The target is translation initiation factor IF-3 from Pseudomonas aeruginosa.

Target sequence: MIIKREMRQDKRAQPKPPINENISAREVRLIGADGQQVGVVSIDEAIRLAEEAKLDLVEISADAVPPVCRIMDYGKHLFEKKKQAAVAKKNQKQAQVKEIKFRPGTEEGDYQVKLRNLVRFLSEGDKAKVSLRFRGREMAHQELGMELLKRVEADLVEYGTVEQHPKLEGRQLMMVIAPKKKK

Starting minibinder: SEEEAEEREAKKQALLRLLEEAEAELSAQFERMLAVDRKNLAEARRRAEEEGAAGQQGVDDAEEILAADERLKRFFMGEMRKILEEVRALQ

All structures, and all gains, losses and ties in binding, are computed rather than measured.

The F76A variant is built from the starting design and is predicted to bind far more strongly. On the binder's second helix, Phe76 lies against target Met72, Tyr74 and Leu78, while alanine keeps only Tyr74. However, binder Ala22 now reaches target Lys81, and binder Gln29 meets target Met72 and the Asp73 backbone. Removing the ring probably lets the first helix settle closer. This becomes the baseline.

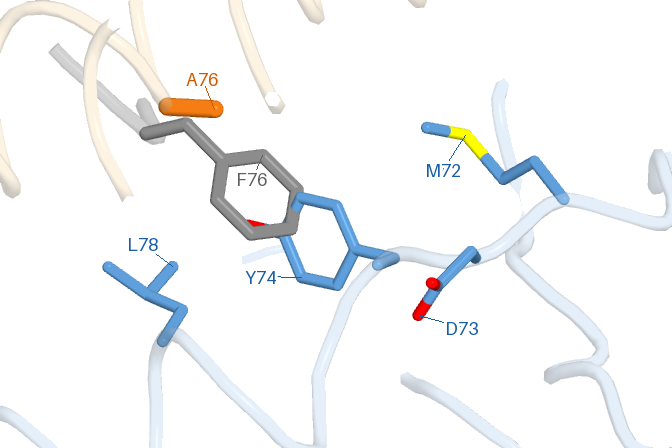
F76A beside target Met72, Asp73, Tyr74 and Leu78, with the old side chain gray, the new one orange and target residues blue. Dashes in these pictures mark polar contacts in a single prediction; the text counts only contacts that most of the models share.

When it comes to R8Q, predicted binding stays about where it was. Arg8, early in the first helix, only grazes target Asn91, and glutamine finds no lasting partner, so little is at stake. Arg8 stays.

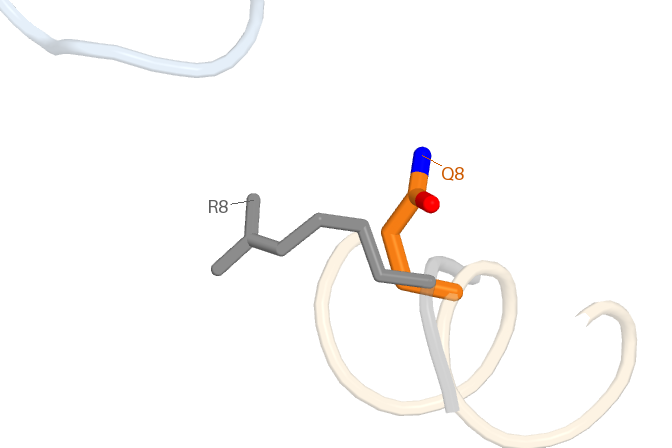
R8Q, with the old binder overlaid on the new pose and no target residue close enough to draw.

With L15H+L18S+N40Q+L72R, modelled binding appears greatly diminished. The variant cannot be placed reliably, so its contacts are unknown. Binder Leu15 had rested against target Gln84, and binder Leu72 among target Pro17, Val58, Met72 and Tyr74. A charge in that hydrophobic patch is a plausible culprit, though this step doesn't isolate it.

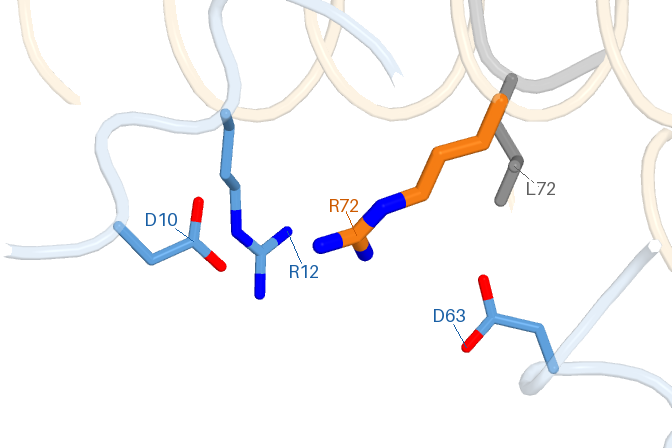
L72R, with the old binder overlaid on the new pose, near target Asp10, Arg12 and Asp63.

Introduced into the first helix, M33D is a large setback for predicted binding. Methionine covers target Arg70 and Met72. Aspartate forms a salt bridge with Arg70 but leaves Met72, and binder Ala22 and Gln29 lose packing too. The charge pair apparently cannot replace that nonpolar cover.

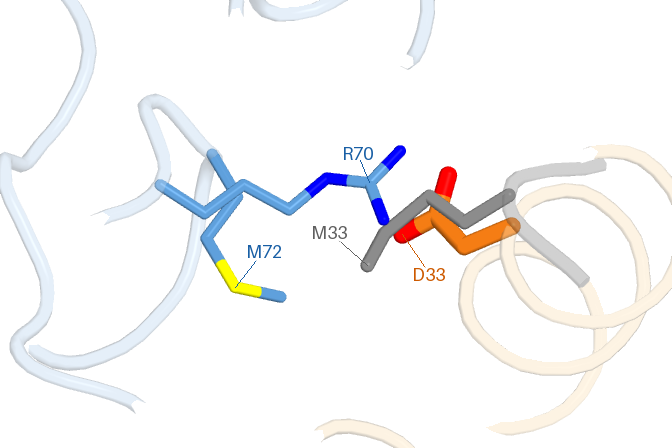
M33D beside target Arg70 and Met72.

Built from the same baseline, R8Q+E64F+D69T+F75Y is predicted to be the weaker binder. On the second helix, Phe64 trades a salt bridge to target Lys4 and a hydrogen bond to Ser61 for packing against target Ser61, Ala64 and Val68. Binder Thr69 holds target Arg70 by a hydrogen bond instead of a salt bridge, while Tyr75 adds target Gln14 and Tyr74. The polar losses may outweigh the added packing.

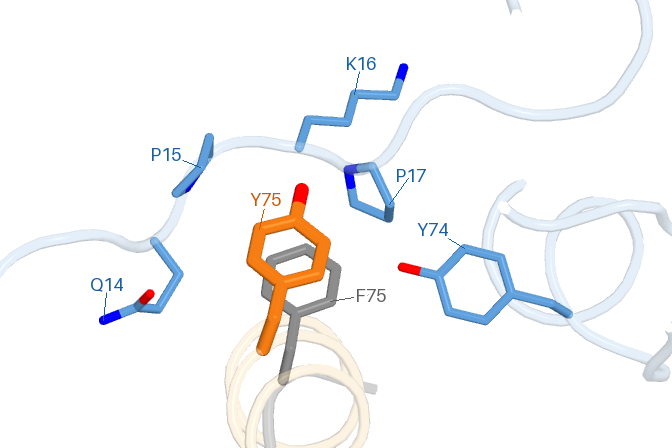
F75Y beside target Gln14, Pro15, Lys16, Pro17 and Tyr74.

As for A22Q+Q57M+D69Y+R71S, predicted binding gets much worse. Binder Tyr69 gives up the salt bridge and lies across target Arg70 and Met72, while binder Gln29 and Met33 lose Met72. The ring may crowd out the first helix, although the other replacements could contribute.

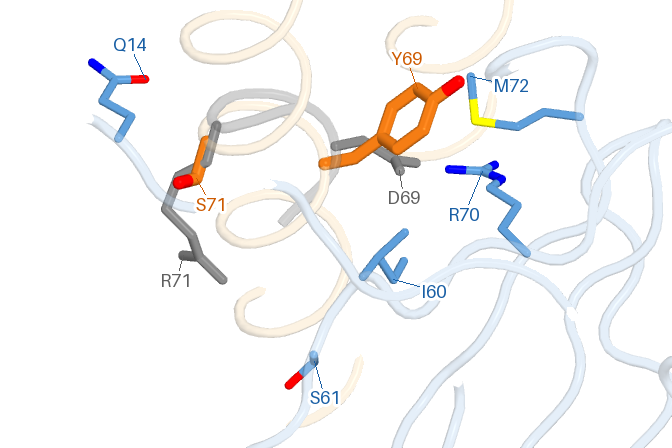
D69Y and R71S with target Gln14, Ile60, Ser61, Arg70 and Met72.

In the presence of E70K, modelled binding appears unaffected. Neither side chain at this second-helix position holds on to the target, which probably explains why reversing the charge is tolerated. The baseline stands.

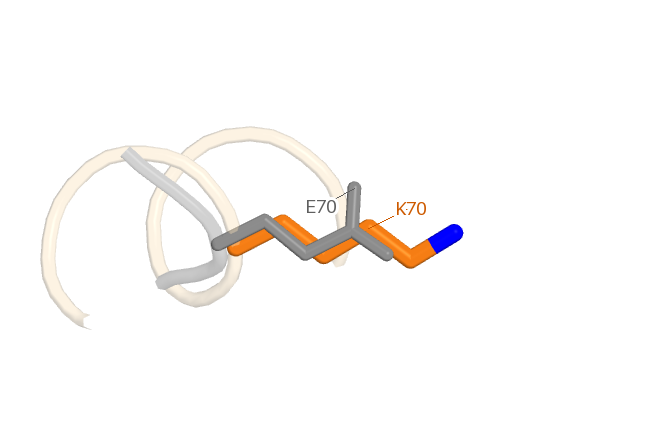
E70K, with no target residue close enough to draw.

Introduced into the first helix, A22S improves predicted binding. Serine keeps alanine's contact with target Lys81 and adds hydrogen bonds to target His77, while binder Glu25 gains a salt bridge to target Lys76. A small hydroxyl seems well suited to this polar helix face. A22S joins the baseline.

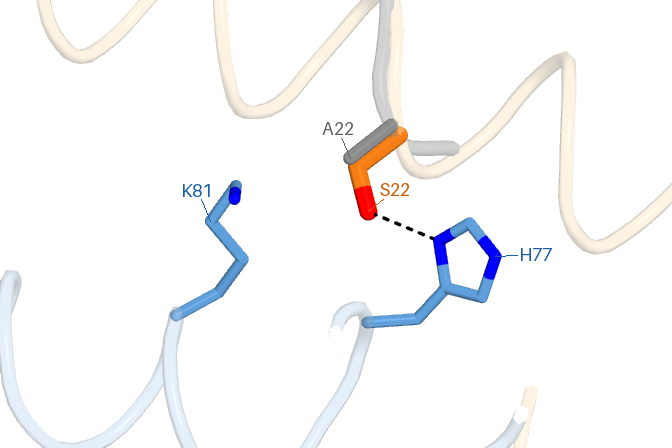
A22S beside target His77 and Lys81.

The D61L+D69T+R74E+F75Y variant, built on that baseline, is predicted to be neither stronger nor weaker. Binder position 61 moves from the target's N-terminus to its Arg29, and Glu74 only brushes the target. Binder Thr69 hydrogen-bonds to target Arg70, and Tyr75 adds target Gln14. Gains and losses may cancel, and the set is dropped.

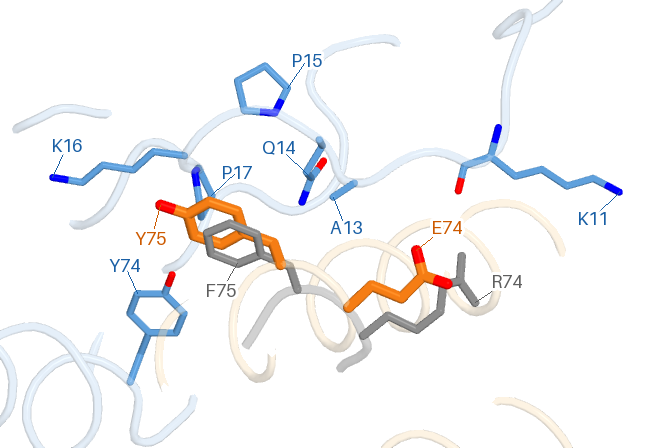
F75Y and R74E near target Lys11, Ala13, Gln14, Pro15, Lys16 and Pro17.

When it comes to D69H, predicted binding holds level. Histidine swaps the salt bridge with target Arg70 for a hydrogen bond and touches target Ile60, while binder Asp37 also loses its bridge to Arg70. Position 69 apparently needn't be acidic. The baseline is unchanged.

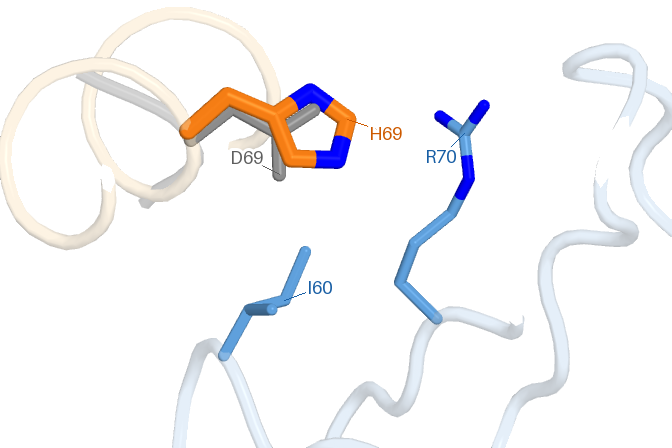
D69H beside target Ile60 and Arg70.

With L18E+A62N+D69T+F75Y, modelled binding appears slightly enhanced. On the first helix, Glu18 forms a salt bridge with target Lys81, which leucine only skimmed. On the second, Asn62 gains a hydrogen bond to target Gln37, Thr69 hydrogen-bonds to target Arg70, and Tyr75 exchanges target Pro15 for Gln14. D69T+F75Y also appeared in a weaker variant and a neutral one, so the new contacts at 18 and 62 may make the difference, but neither is isolated. All four replacements enter the baseline.

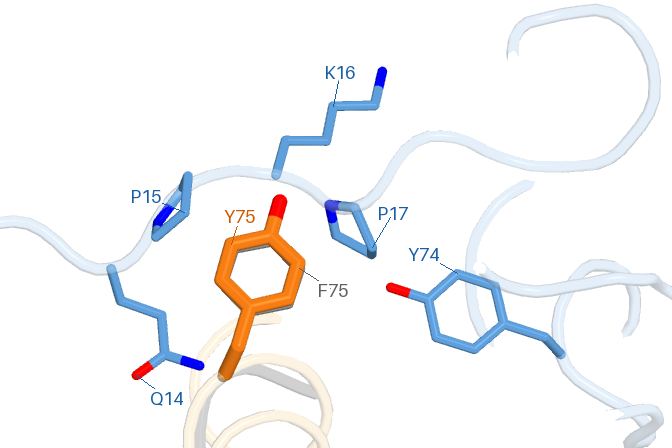
F75Y with target Gln14, Pro15, Lys16, Pro17 and Tyr74.

Introduced into this binder, Q29H is a predicted setback. From the first helix, Gln29 fits against target Met72 and Asp73 and hydrogen-bonds to the Asp73 backbone. Histidine hardly reaches either, suggesting that its rigid ring cannot copy the flexible amide's geometry.

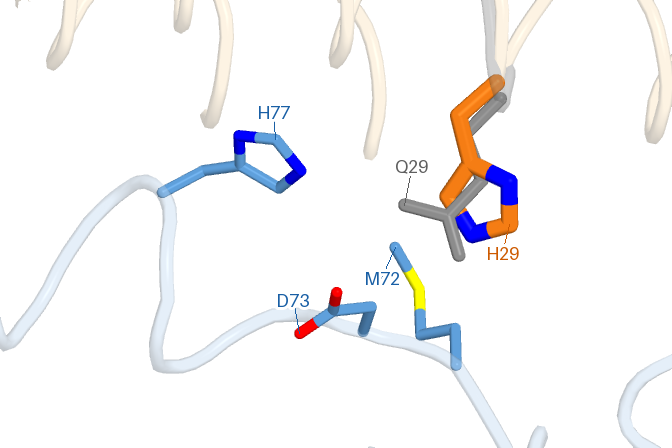
Q29H beside target Met72, Asp73 and His77.

The R71N variant is expected to bind about as well as the baseline. Arg71, on the second helix, only skirts target Gln14, Ile60 and Ser61, and asparagine is similarly peripheral, so there seems little to lose. Arg71 stays.

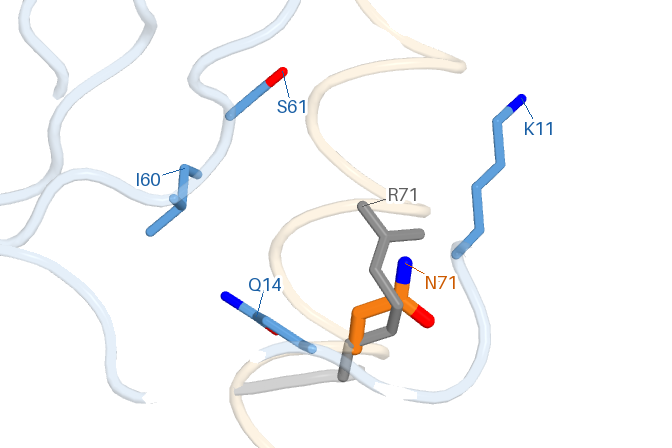
R71N near target Lys11, Gln14, Ile60 and Ser61.

As for I83L, predicted binding stays where it was. Leucine keeps this second-helix contact with target Lys82 and adds Lys81, while binder Met80 loses target Leu78. Either isomer seems able to lie along the lysines' nonpolar stems, and Ile83 is retained.

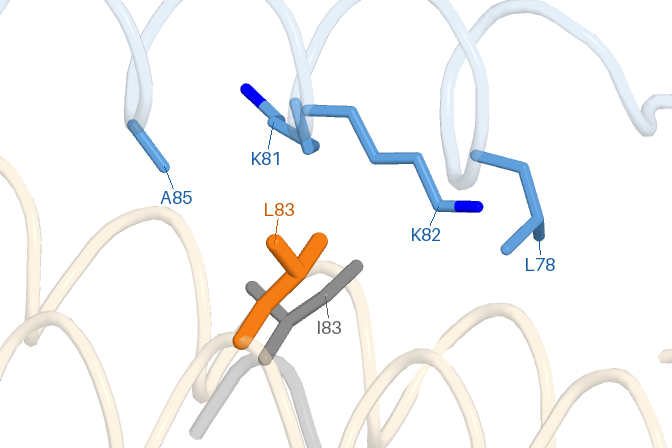
I83L beside target Leu78, Lys81, Lys82 and Ala85.

In the presence of D37Q, modelled binding appears diminished. The first helix loses its salt bridge to target Arg70, and the new glutamine merely grazes the target's Gln37. That bridge vanished without penalty under D69H, so its value may depend on context: here, threonine occupies position 69.

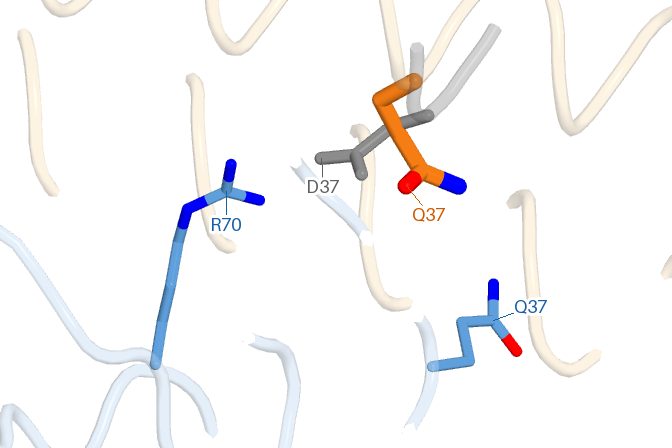
D37Q with target Gln37 and Arg70.

Introduced together, V36Y+D61M+L72F+L90W set predicted binding back. Each new side chain reaches more of the target: Tyr36 adds target Asp34, Met61 target Arg29, Phe72 target Ile60 and Tyr74, and Trp90 target Gln92. Meanwhile, binder Arg8 loses target Gln92 and Lys93, and binder Glu64 loses its hydrogen bond to target Ser61. Extra bulk may disturb the fit, but no single replacement can be blamed.

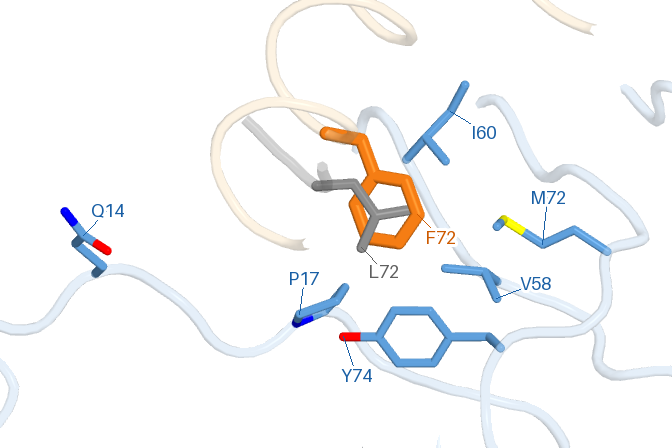
L72F among target Gln14, Pro17, Val58, Ile60, Met72 and Tyr74.

The best design overall carries L18E+A22S+A62N+D69T+F75Y+F76A and is predicted to bind far better than the start.

Final sequence: SEEEAEEREAKKQALLRELEESEAELSAQFERMLAVDRKNLAEARRRAEEEGAAGQQGVDDNEEILAATERLKRYAMGEMRKILEEVRALQ

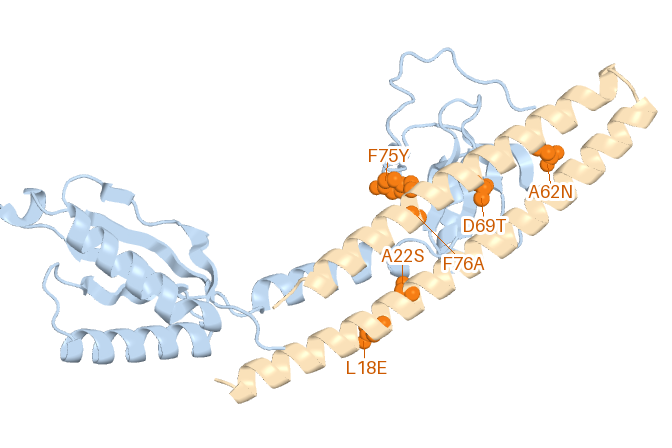
The final complex, with the target pale blue, the binder pale orange and side chains that differ from the start as orange spheres.

The predictions favor a binder that engages this target with both helices. The clearest gains come from a small alanine at binder position 76 and a serine at 22 that hydrogen-bonds to target His77. Around target Met72, they favor nonpolar Met33 and probably Leu72, plus Gln29 reaching the target's backbone. Target Arg70 is best served by an acid at binder position 37 and a modestly sized polar partner at 69. Binder Glu18 and Asn62, facing target Lys81 and Gln37, may add a little, while positions 8, 70, 71 and 83 tolerate the single replacements tried.

The predictions argue against phenylalanine at 76, aspartate at 33, histidine at 29 and glutamine at 37. Combined replacements also caution, less firmly, against a charge at 72 and large rings at 64, 69 or 72, even where those rings touch more of the target.